A Helical Minibinder Against a 2'-5' RNA Ligase

The target was a 2'-5' RNA ligase from Candidatus Giovannonibacteria, possibly a single domain of the protein. Its binding site ran across exposed strands and neighboring loops, flanked by helices, and mixed hydrophobic patches with charged side chains. The structures and binding effects described here were all calculated, and experiments would be needed to confirm them.

Target sequence: MRYCIVYLLFGEAKAAHEKLTAEIADKFGVFRLNGYFPPHITLRRPFETDSIEEIGSLVDKFAEVHSQSTLELKGFNYFRKDVVYVDAFPSLETLKTIEELGISLRTFPGLEFDDFEKELKLHATVAYKDKKIEEKFDEIWDWVSEKNFDFDVELDNISILKKQNNVWILHKQYFLK

Starting binder: MSAELRELERAFRRLFRGYARRIRRYVKENGFSPEERGEFHRYIKQLYYAFLRAFLRAERAAQ

Predicted complex (target, then binder):
């Protein structure tokens, strides 16, 4: 079974992200990301496991002993002209928490070799998984880069998503102190 | 010890936000292309994370 571990956006930031992904899809005719993936920041890239209950128990224990910390969602950027995203600027405490989570997760078989933490640059994707994005990149980026996105949020959850019926759904959510 | 590092980190974040905002405004108002502005945003993000990791390394070394 295929899973990933994420921070799920909430409140006004979630609503703004949902609105923006829908607007991009409607305006440019690209893949509608909302409905496929809830608004999120990836903490551990997708993996396959038969041991999700054990991983869930580790995440639960981790969340019980780590305090919430601040994260600023501000502005936009892109990768390779085929992924557009909201930028994320963690506090030192948030970055530290996310790196410590990664260290803990590497204790599980099949999770040992993810270098995501070494180059951890947090982001919340708003357009991806469509060749039309690259074809229309200048239009999409010109339009998106003029939008405002500026929210101070708390890293209040670590959530496990499961890929089921070709969409990502919530498997389990753990709240930090 | 970590109280001093937290204060330095907060001071950095405040300065960085102001500097980043001014650069973003400058490149927008002075006719930089969307691609050029994206390049500046990526550079700004890289600098931010580099400084945060330096604070984290300093904190770990002090423990």
């Amino acid at each position: 079974m295929r899973y990933c571990i994420v921070y799920l956006l909430f409140g006004e930031a979630k609503a703004a992200h949902e609105k923006l992904t829908a607007e991009i899809a409607d305006k440019f005719g690209v893949f509608r990301l909302n409905g496929y993936f809830p608004p999120h920041i990836t903490l551990r890239r997708p993996f396959e496991t038969d041991s999700i209950e054990e991983i869930g128990s580790l995440v639960d224990k981790f969340a019980e002993v780590h305090s919430q910390s601040t994260l600023e969602l501000k502005g936009f950027n892109y990768f390779r002209k085929d992924v557009v995203y909201v930028d994320a600027f963690p506090s030192l405490e948030t970055l530290k928490t996310i790196e410590e989570l990664g260290i803990s997760l590497r204790t599980f078989p099949g999770l040992e070799f993810d270098d995501f933490e070494k180059e951890l640059k947090l982001h919340a994707t708003v357009a991806y998984k469509d060749k039309k994005i690259e074809e229309k990149f200048d239009e999409i980026w010109d339009w998106v880069s003029e939008k405002n996105f500026d929210f101070d949020v708390e890293l209040d959850n670590i959530s496990i998503l499961k890929k089921q019926n070709n969409v990502w759904i919530l498997h389990k959510q753990y709240f930090l102190k | 010890m970590s109280a001093e590092l937290r204060e330095l980190e907060r001071a950095f974040r405040r300065l960085f936000r102001g500097y980043a905002r001014r650069i973003r405004r400058y490149v927008k108002e002075n006719g930089f292309s969307p691609e050029e502005r994206g390049e500046f945003h990526r550079y700004i993000k890289q600098l931010y994370y580099a400084f945060l990791r330096a604070f984290l390394r300093a904190e770990r070394a002090a423990q």

The 63-residue binder lay on the site mainly through its second helix. That helix began near the target's Trp141, crossed the strands at Asn77 and Phe89, and ended beside Leu92 and Lys96. Throughout, residues numbered up to 63 are the binder's, and higher numbers are the target's. Each variant was made from, and compared with, the best design so far, called the baseline.

The first variant combined p.Glu35Gln, p.Arg42Ala and p.Lys45Val in the second helix, and the prediction was essentially unaltered binding. Position 35 gave up a salt bridge to Lys81, and position 42 its hydrogen bonds to Asn77 and Tyr78. Val45 lost lysine's salt bridge to Asp87 but still lay against Phe89, while His41 gained a hydrogen bond to Asp87. Exposed polar contacts compete with water, which may explain why losing several cost so little.

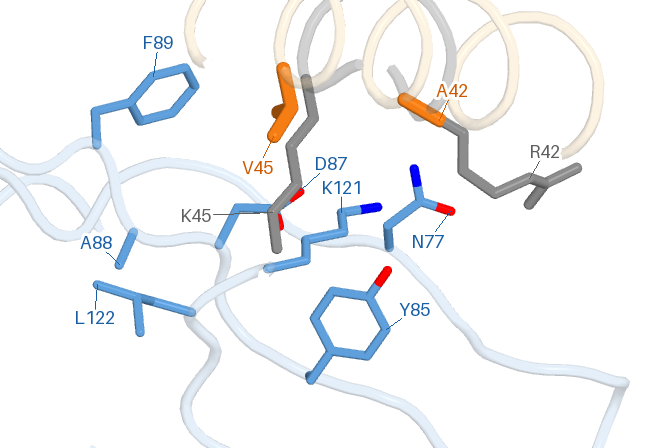
Substitutions p.Lys45Val and p.Arg42Ala near Asn77, Asp87 and Phe89, with old side chains gray, new ones orange and target residues blue. Throughout, dashed lines are the polar contacts of just the one model drawn; the text goes by what most predictions agree on, which may be fewer bonds.

For p.Phe16Ala with p.Lys28Glu, both in the first helix, the computed verdict was neutral. Phe16 had rested on Phe89 and Lys28 had paired with Glu146. Neither replacement kept a steady contact, suggesting that these interactions were peripheral.

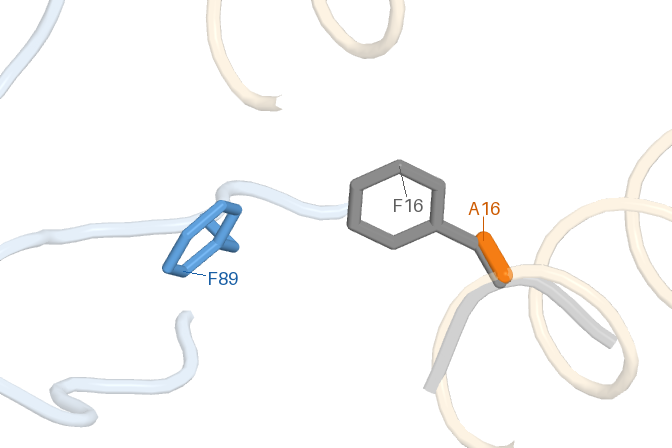
Substitution p.Phe16Ala beside the target's Phe89.

With p.Arg13Trp, p.Glu35Ile and p.Arg42His, the modelled interaction was largely unaffected. Ile35 traded the Lys81 salt bridge for hydrophobic contact with Phe137 and Trp141. However, Trp13 lost arginine's contact with Ser91, and His42 only grazed Asn77, so gains and losses may have cancelled.

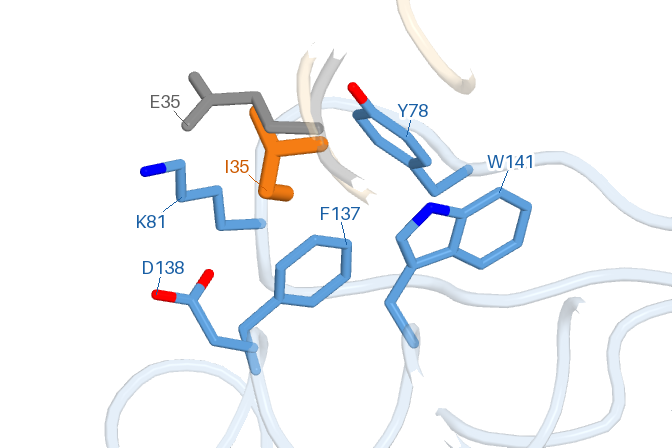
Substitution p.Glu35Ile among the target's Tyr78, Lys81, Phe137 and Trp141.

The p.Gly38Ala variant looked like an improvement in predicted binding. Position 38, early in the second helix, kept its backbone hydrogen bond to Asn77, and the added methyl group settled against Tyr78 and Trp141. It probably filled a small space beside those rings, and alanine also favors a helix more than glycine does. Although Pro34 and Arg42 lost some packing, this variant became the baseline.

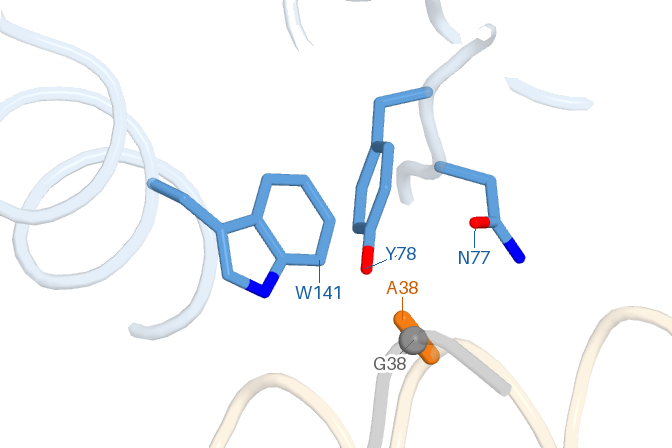
Substitution p.Gly38Ala beside the target's Asn77, Tyr78 and Trp141.

When p.Glu35Gln and p.Gln46Asp were applied, binding was expected to go up. In the baseline, Glu35 sat close to the similarly charged Asp138. Neutral glutamine instead formed hydrogen bonds with both Asp138 and Lys81 and touched Phe137. Further along the helix, Asp46 turned a glancing contact with Lys121 into a salt bridge. Either improvement in charge matching could have been responsible, and both were carried forward.

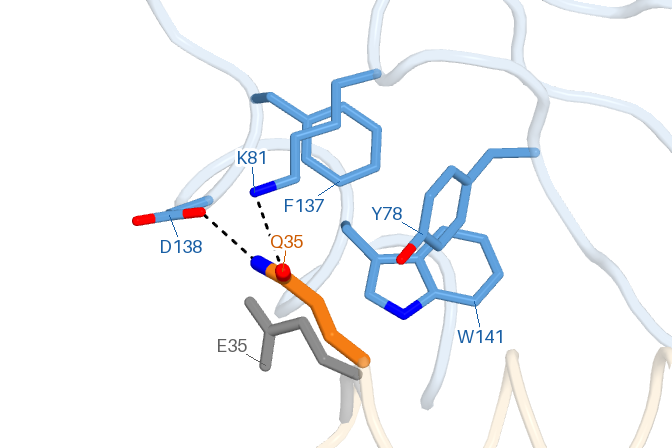
Substitution p.Glu35Gln near the target's Lys81, Phe137 and Asp138.

The prediction for p.His41Arg, p.Lys45Val and p.Leu52Met, all along the second helix, was improved binding. Histidine had scarcely reached Asn77, whereas Arg41 formed hydrogen bonds to the backbone of Lys74 and Phe76 and a salt bridge to Asp87. It thus took over the charge pairing from Lys45, leaving Val45 against Phe89 and Lys121. Met52 stayed on Leu92 but exchanged Pro90 and Leu95 for Ser91. Arginine's reach and multiple donors offered a plausible explanation, though its share was not isolated. All three entered the baseline.

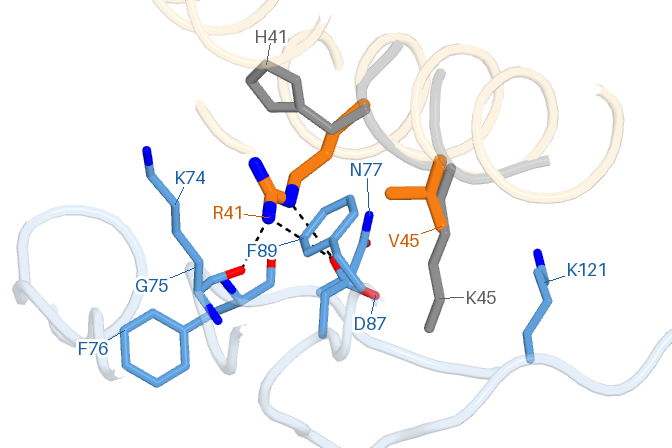
Substitutions p.Lys45Val and p.His41Arg near the target's Lys74, Phe76, Asp87 and Phe89.

For p.Glu9Asp with p.Pro34Phe, the computed verdict was neutral. Asp9, in the first helix, preserved glutamate's hydrogen bond to the Leu92 backbone. Phe34 spread over Tyr78, Phe137 and Trp141, but the backbone hydrogen bond to Trp141 disappeared, as did the Gln35 bond to Asp138 and both salt bridges to Glu146. The new packing apparently only offset these losses.

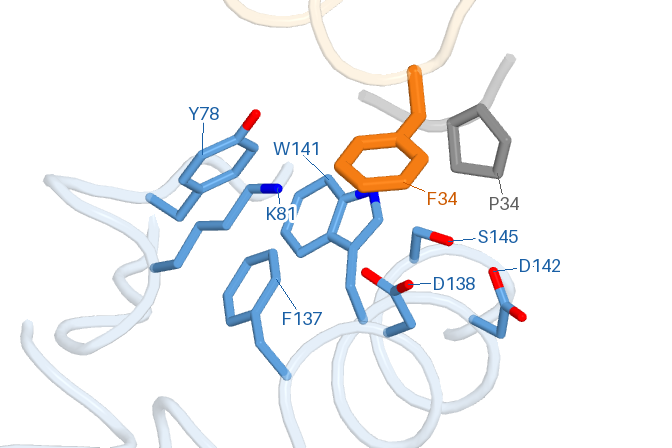
Substitution p.Pro34Phe near the target's Tyr78, Phe137 and Trp141.

With p.Tyr49Leu alone, the modelled interaction suffered. From the middle of the second helix, tyrosine had formed hydrogen bonds to the backbone of Ala88 and Leu122 while lying against Pro90, Leu120 and Lys121. Leucine, shorter and without a hydroxyl, retained only Pro90. This position appeared to need both reach and a polar tip, and Tyr49 was kept.

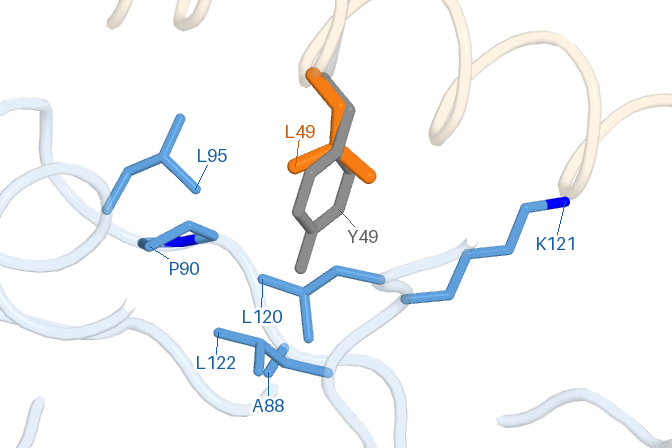
Substitution p.Tyr49Leu near the target's Ala88, Pro90, Leu120 and Leu122.

The variant bearing p.Gln35Glu, p.Arg41His and p.Arg42Ala looked like a step backward in predicted binding. Glu35 again put negative charge beside Asp138. His41 offered Asp87 a hydrogen bond in place of the salt bridge and lost the bonds to the Lys74 and Phe76 backbone, while Ala42 gave up those to Asn77 and Tyr78. Since Ala42 had been tolerated in the first variant, the two reversions were the likelier causes.

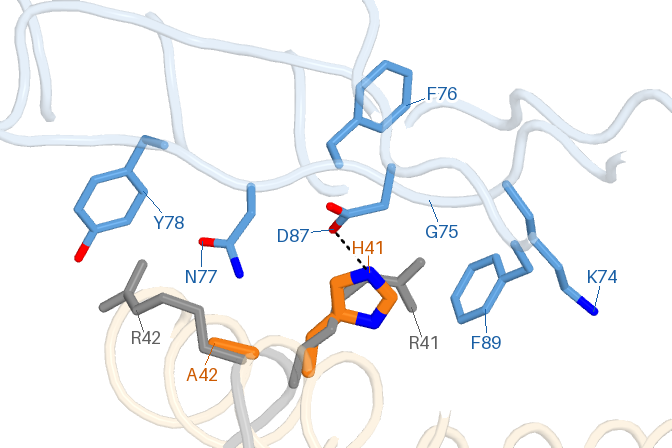
Substitutions p.Arg41His and p.Arg42Ala near the target's Phe76, Asn77, Tyr78 and Asp87.

On applying p.Val45Ala and p.Met52Phe, binding was expected to go down. The smaller Ala45 still touched Phe89 but no longer reached Lys121, and Arg41 lost its hold on Gly75 and Phe76. Phe52 met the same Ser91 and Leu92 as methionine, so its contacts did not reveal whether the rigid ring contributed to the decline.

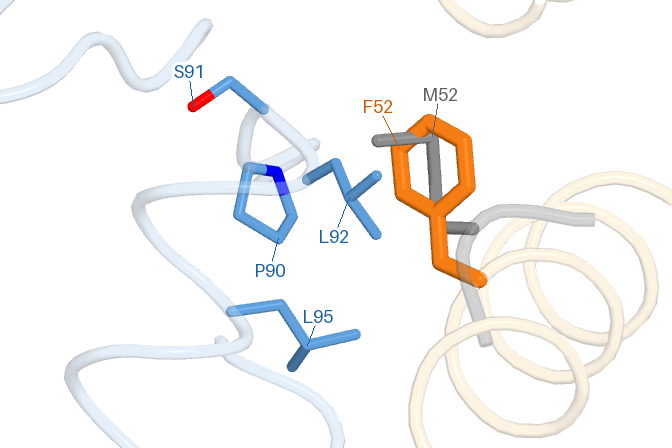
Substitution p.Met52Phe beside the target's Ser91 and Leu92.

The prediction for p.Gln35Val, p.Ala38Tyr and p.Arg41His was severely impaired binding. Val35 could not hydrogen bond to Asp138, and His41 again lacked arginine's backbone contacts. Tyr38 made contacts of its own with Asn77, Tyr78 and Trp141, yet neighboring Pro34 and Arg42 lost their hydrogen bonds to those same residues. A large ring in a space suited to a methyl group may have displaced the helix, compounding the other losses.

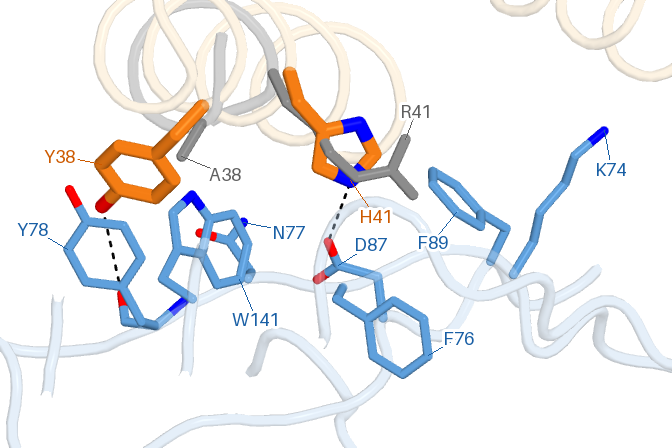
Substitutions p.Arg41His and p.Ala38Tyr near the target's Asn77, Tyr78, Asp87 and Trp141.

For p.Tyr19Leu with p.Arg24Ala, both in the first helix, the computed verdict was favorable. Neither tyrosine nor leucine at position 19 made steady contact with the target. Arg24, however, had stood near the positive Lys74, and alanine removed that likely repulsion. Gln35 also regained contacts with Lys81 and Phe137. An effect of Leu19 on the binder's own fold could not be excluded, and both substitutions joined the baseline.

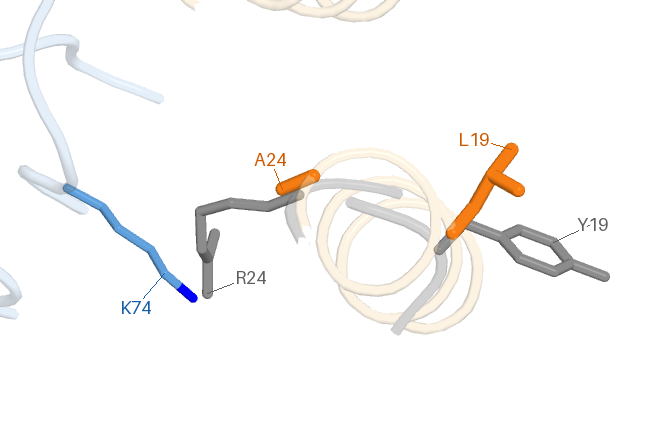
Substitutions p.Arg24Ala and p.Tyr19Leu, shown with the target's Lys74.

With p.Pro34Lys and p.Ala54Gly, the modelled interaction was much the same. Lys34 kept the backbone hydrogen bond to Trp141, added contacts with Asp142 and paired with Glu146. Lys28 and Arg37 lost their own bridges to Glu146, so the acid seemed simply to have changed partners. Position 54 had no steady target contact before or after.

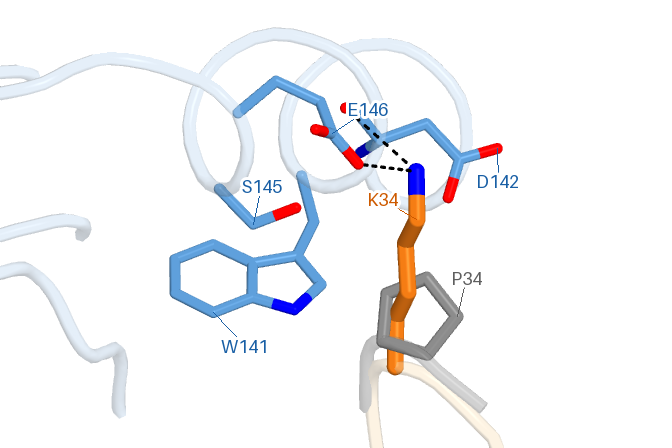
Substitution p.Pro34Lys near the target's Trp141, Asp142 and Glu146.

The p.Met1Phe variant looked about even with the baseline in predicted binding. At the binder's amino terminus, methionine had touched Leu92, and phenylalanine extended this to Glu93 and Lys96. Packing by a probably mobile chain end seemed to be worth little.

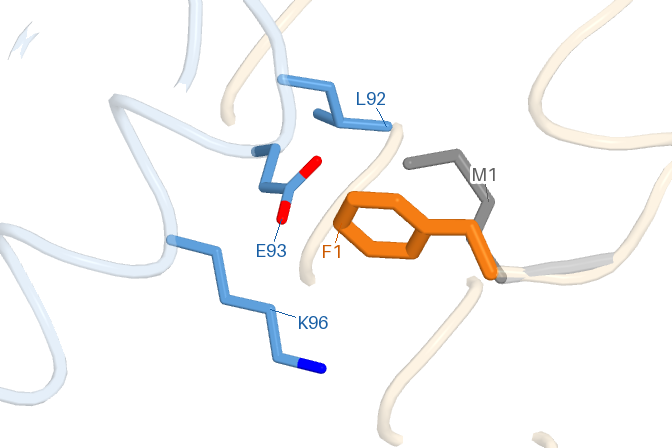
Substitution p.Met1Phe beside the target's Leu92, Glu93 and Lys96.

When p.Met1Phe was combined with p.Arg17Lys, binding was expected to stay flat. Phe1 made the same broader contacts, while Lys17 failed to keep arginine's salt bridge to Glu72. This suggested that another of the first helix's ion pairs was dispensable.

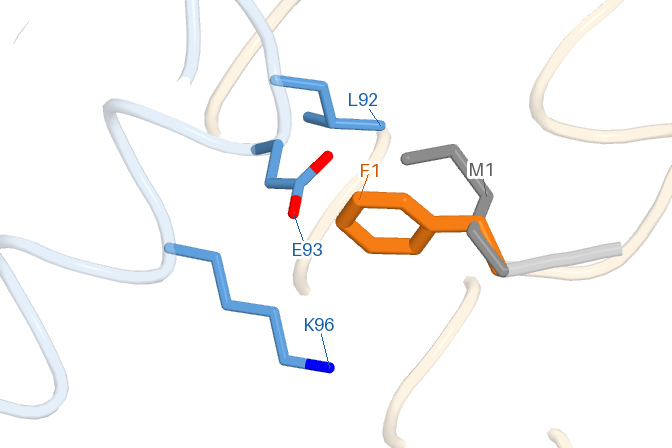
Substitution p.Met1Phe, again with the target's Leu92, Glu93 and Lys96.

The prediction for p.Arg6His, p.Lys28Asp and p.Glu59Leu was impaired binding. Position 6 stayed at the fringe near Glu93, and Asp28 lost the bridge to Glu146. Near the end of the second helix, Leu59 touched Lys96 but could not pair with its charge as glutamate had. An acid at position 28 had been tolerated earlier, which cast suspicion on Leu59, although Gln35 also lost contact with Lys81 and Phe137.

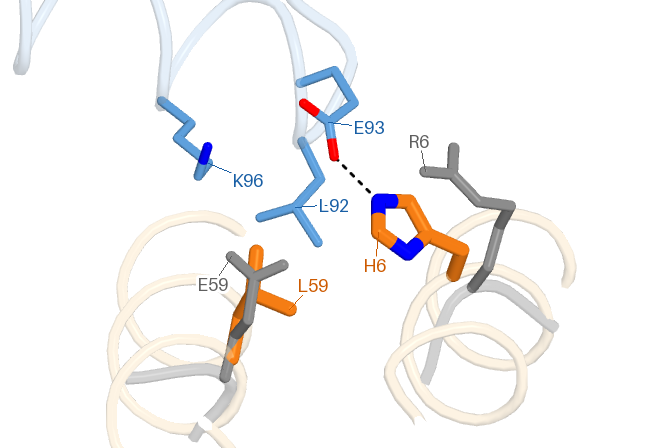
Substitutions p.Glu59Leu and p.Arg6His near the target's Leu92, Glu93 and Lys96.

For p.Leu5Ile, the computed verdict was neutral. Leucine had made no steady target contact from the start of the first helix, and its isomer merely brushed Leu92.

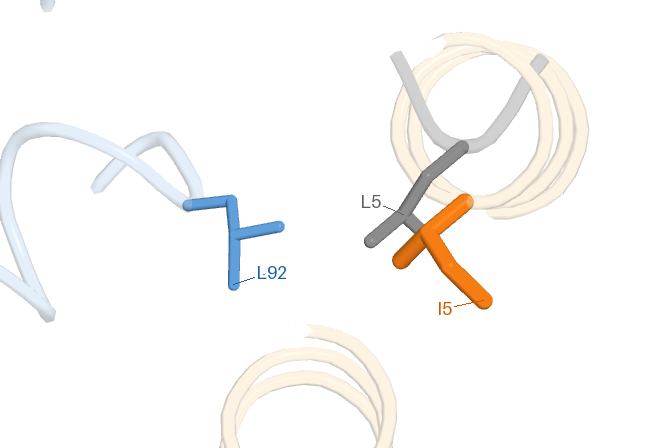
Substitution p.Leu5Ile beside the target's Leu92.

With p.Phe16Ile, p.Val45Leu and p.Met52Gln, the modelled interaction suffered. Ile16 lost contact with Phe89, a loss tolerated earlier with alanine, and Leu45 kept valine's partners. Gln52 gained a hydrogen bond to the Pro90 backbone but placed a polar amide against Leu92, while Glu9 lost its bond to the Leu92 backbone. A poor match to this hydrophobic patch was one plausible cause.

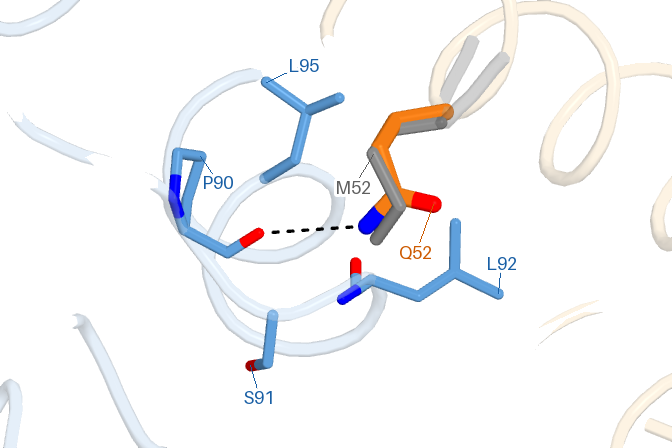
Substitution p.Met52Gln near the target's Pro90, Ser91 and Leu92.

The best design overall was therefore the baseline reached with p.Tyr19Leu and p.Arg24Ala, which also carried p.Glu35Gln, p.Gly38Ala, p.His41Arg, p.Lys45Val, p.Gln46Asp and p.Leu52Met. It was predicted to bind far better than the starting design, with a confidently modelled interface.

Final binder: MSAELRELERAFRRLFRGLARRIARYVKENGFSPQERAEFRRYIVDLYYAFMRAFLRAERAAQ

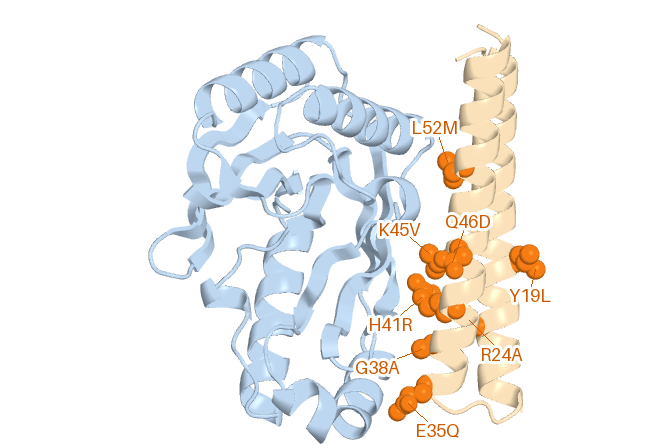
The final complex, with the target pale blue, the binder pale orange and side chains that differ from the start as orange spheres.

For this target, the predictions favored an interface carried by the second helix. The clearest preferences, each from a single substitution, were alanine over glycine at position 38, against Tyr78 and Trp141, and tyrosine over leucine at 49, reaching the backbone of Ala88 and Leu122. Evidence from combined substitutions supported a neutral amide at 35 between Lys81 and Asp138, arginine at 41 for Asp87 and the strand backbone, and acids at 46 and 59 facing Lys121 and Lys96. It also supported valine at 45 over Phe89 and a flexible hydrophobic side chain at 52 on Leu92, where the unvaried Phe55 and Leu56 also packed.

The predictions argued against like charges near Asp138 or Lys74 and, more tentatively, against a large ring at 38, alanine at 45, and an aromatic or polar residue at 52. Added contacts at positions 1 and 34 brought no computed gain, and several contacts of the first helix could be given up at little predicted cost.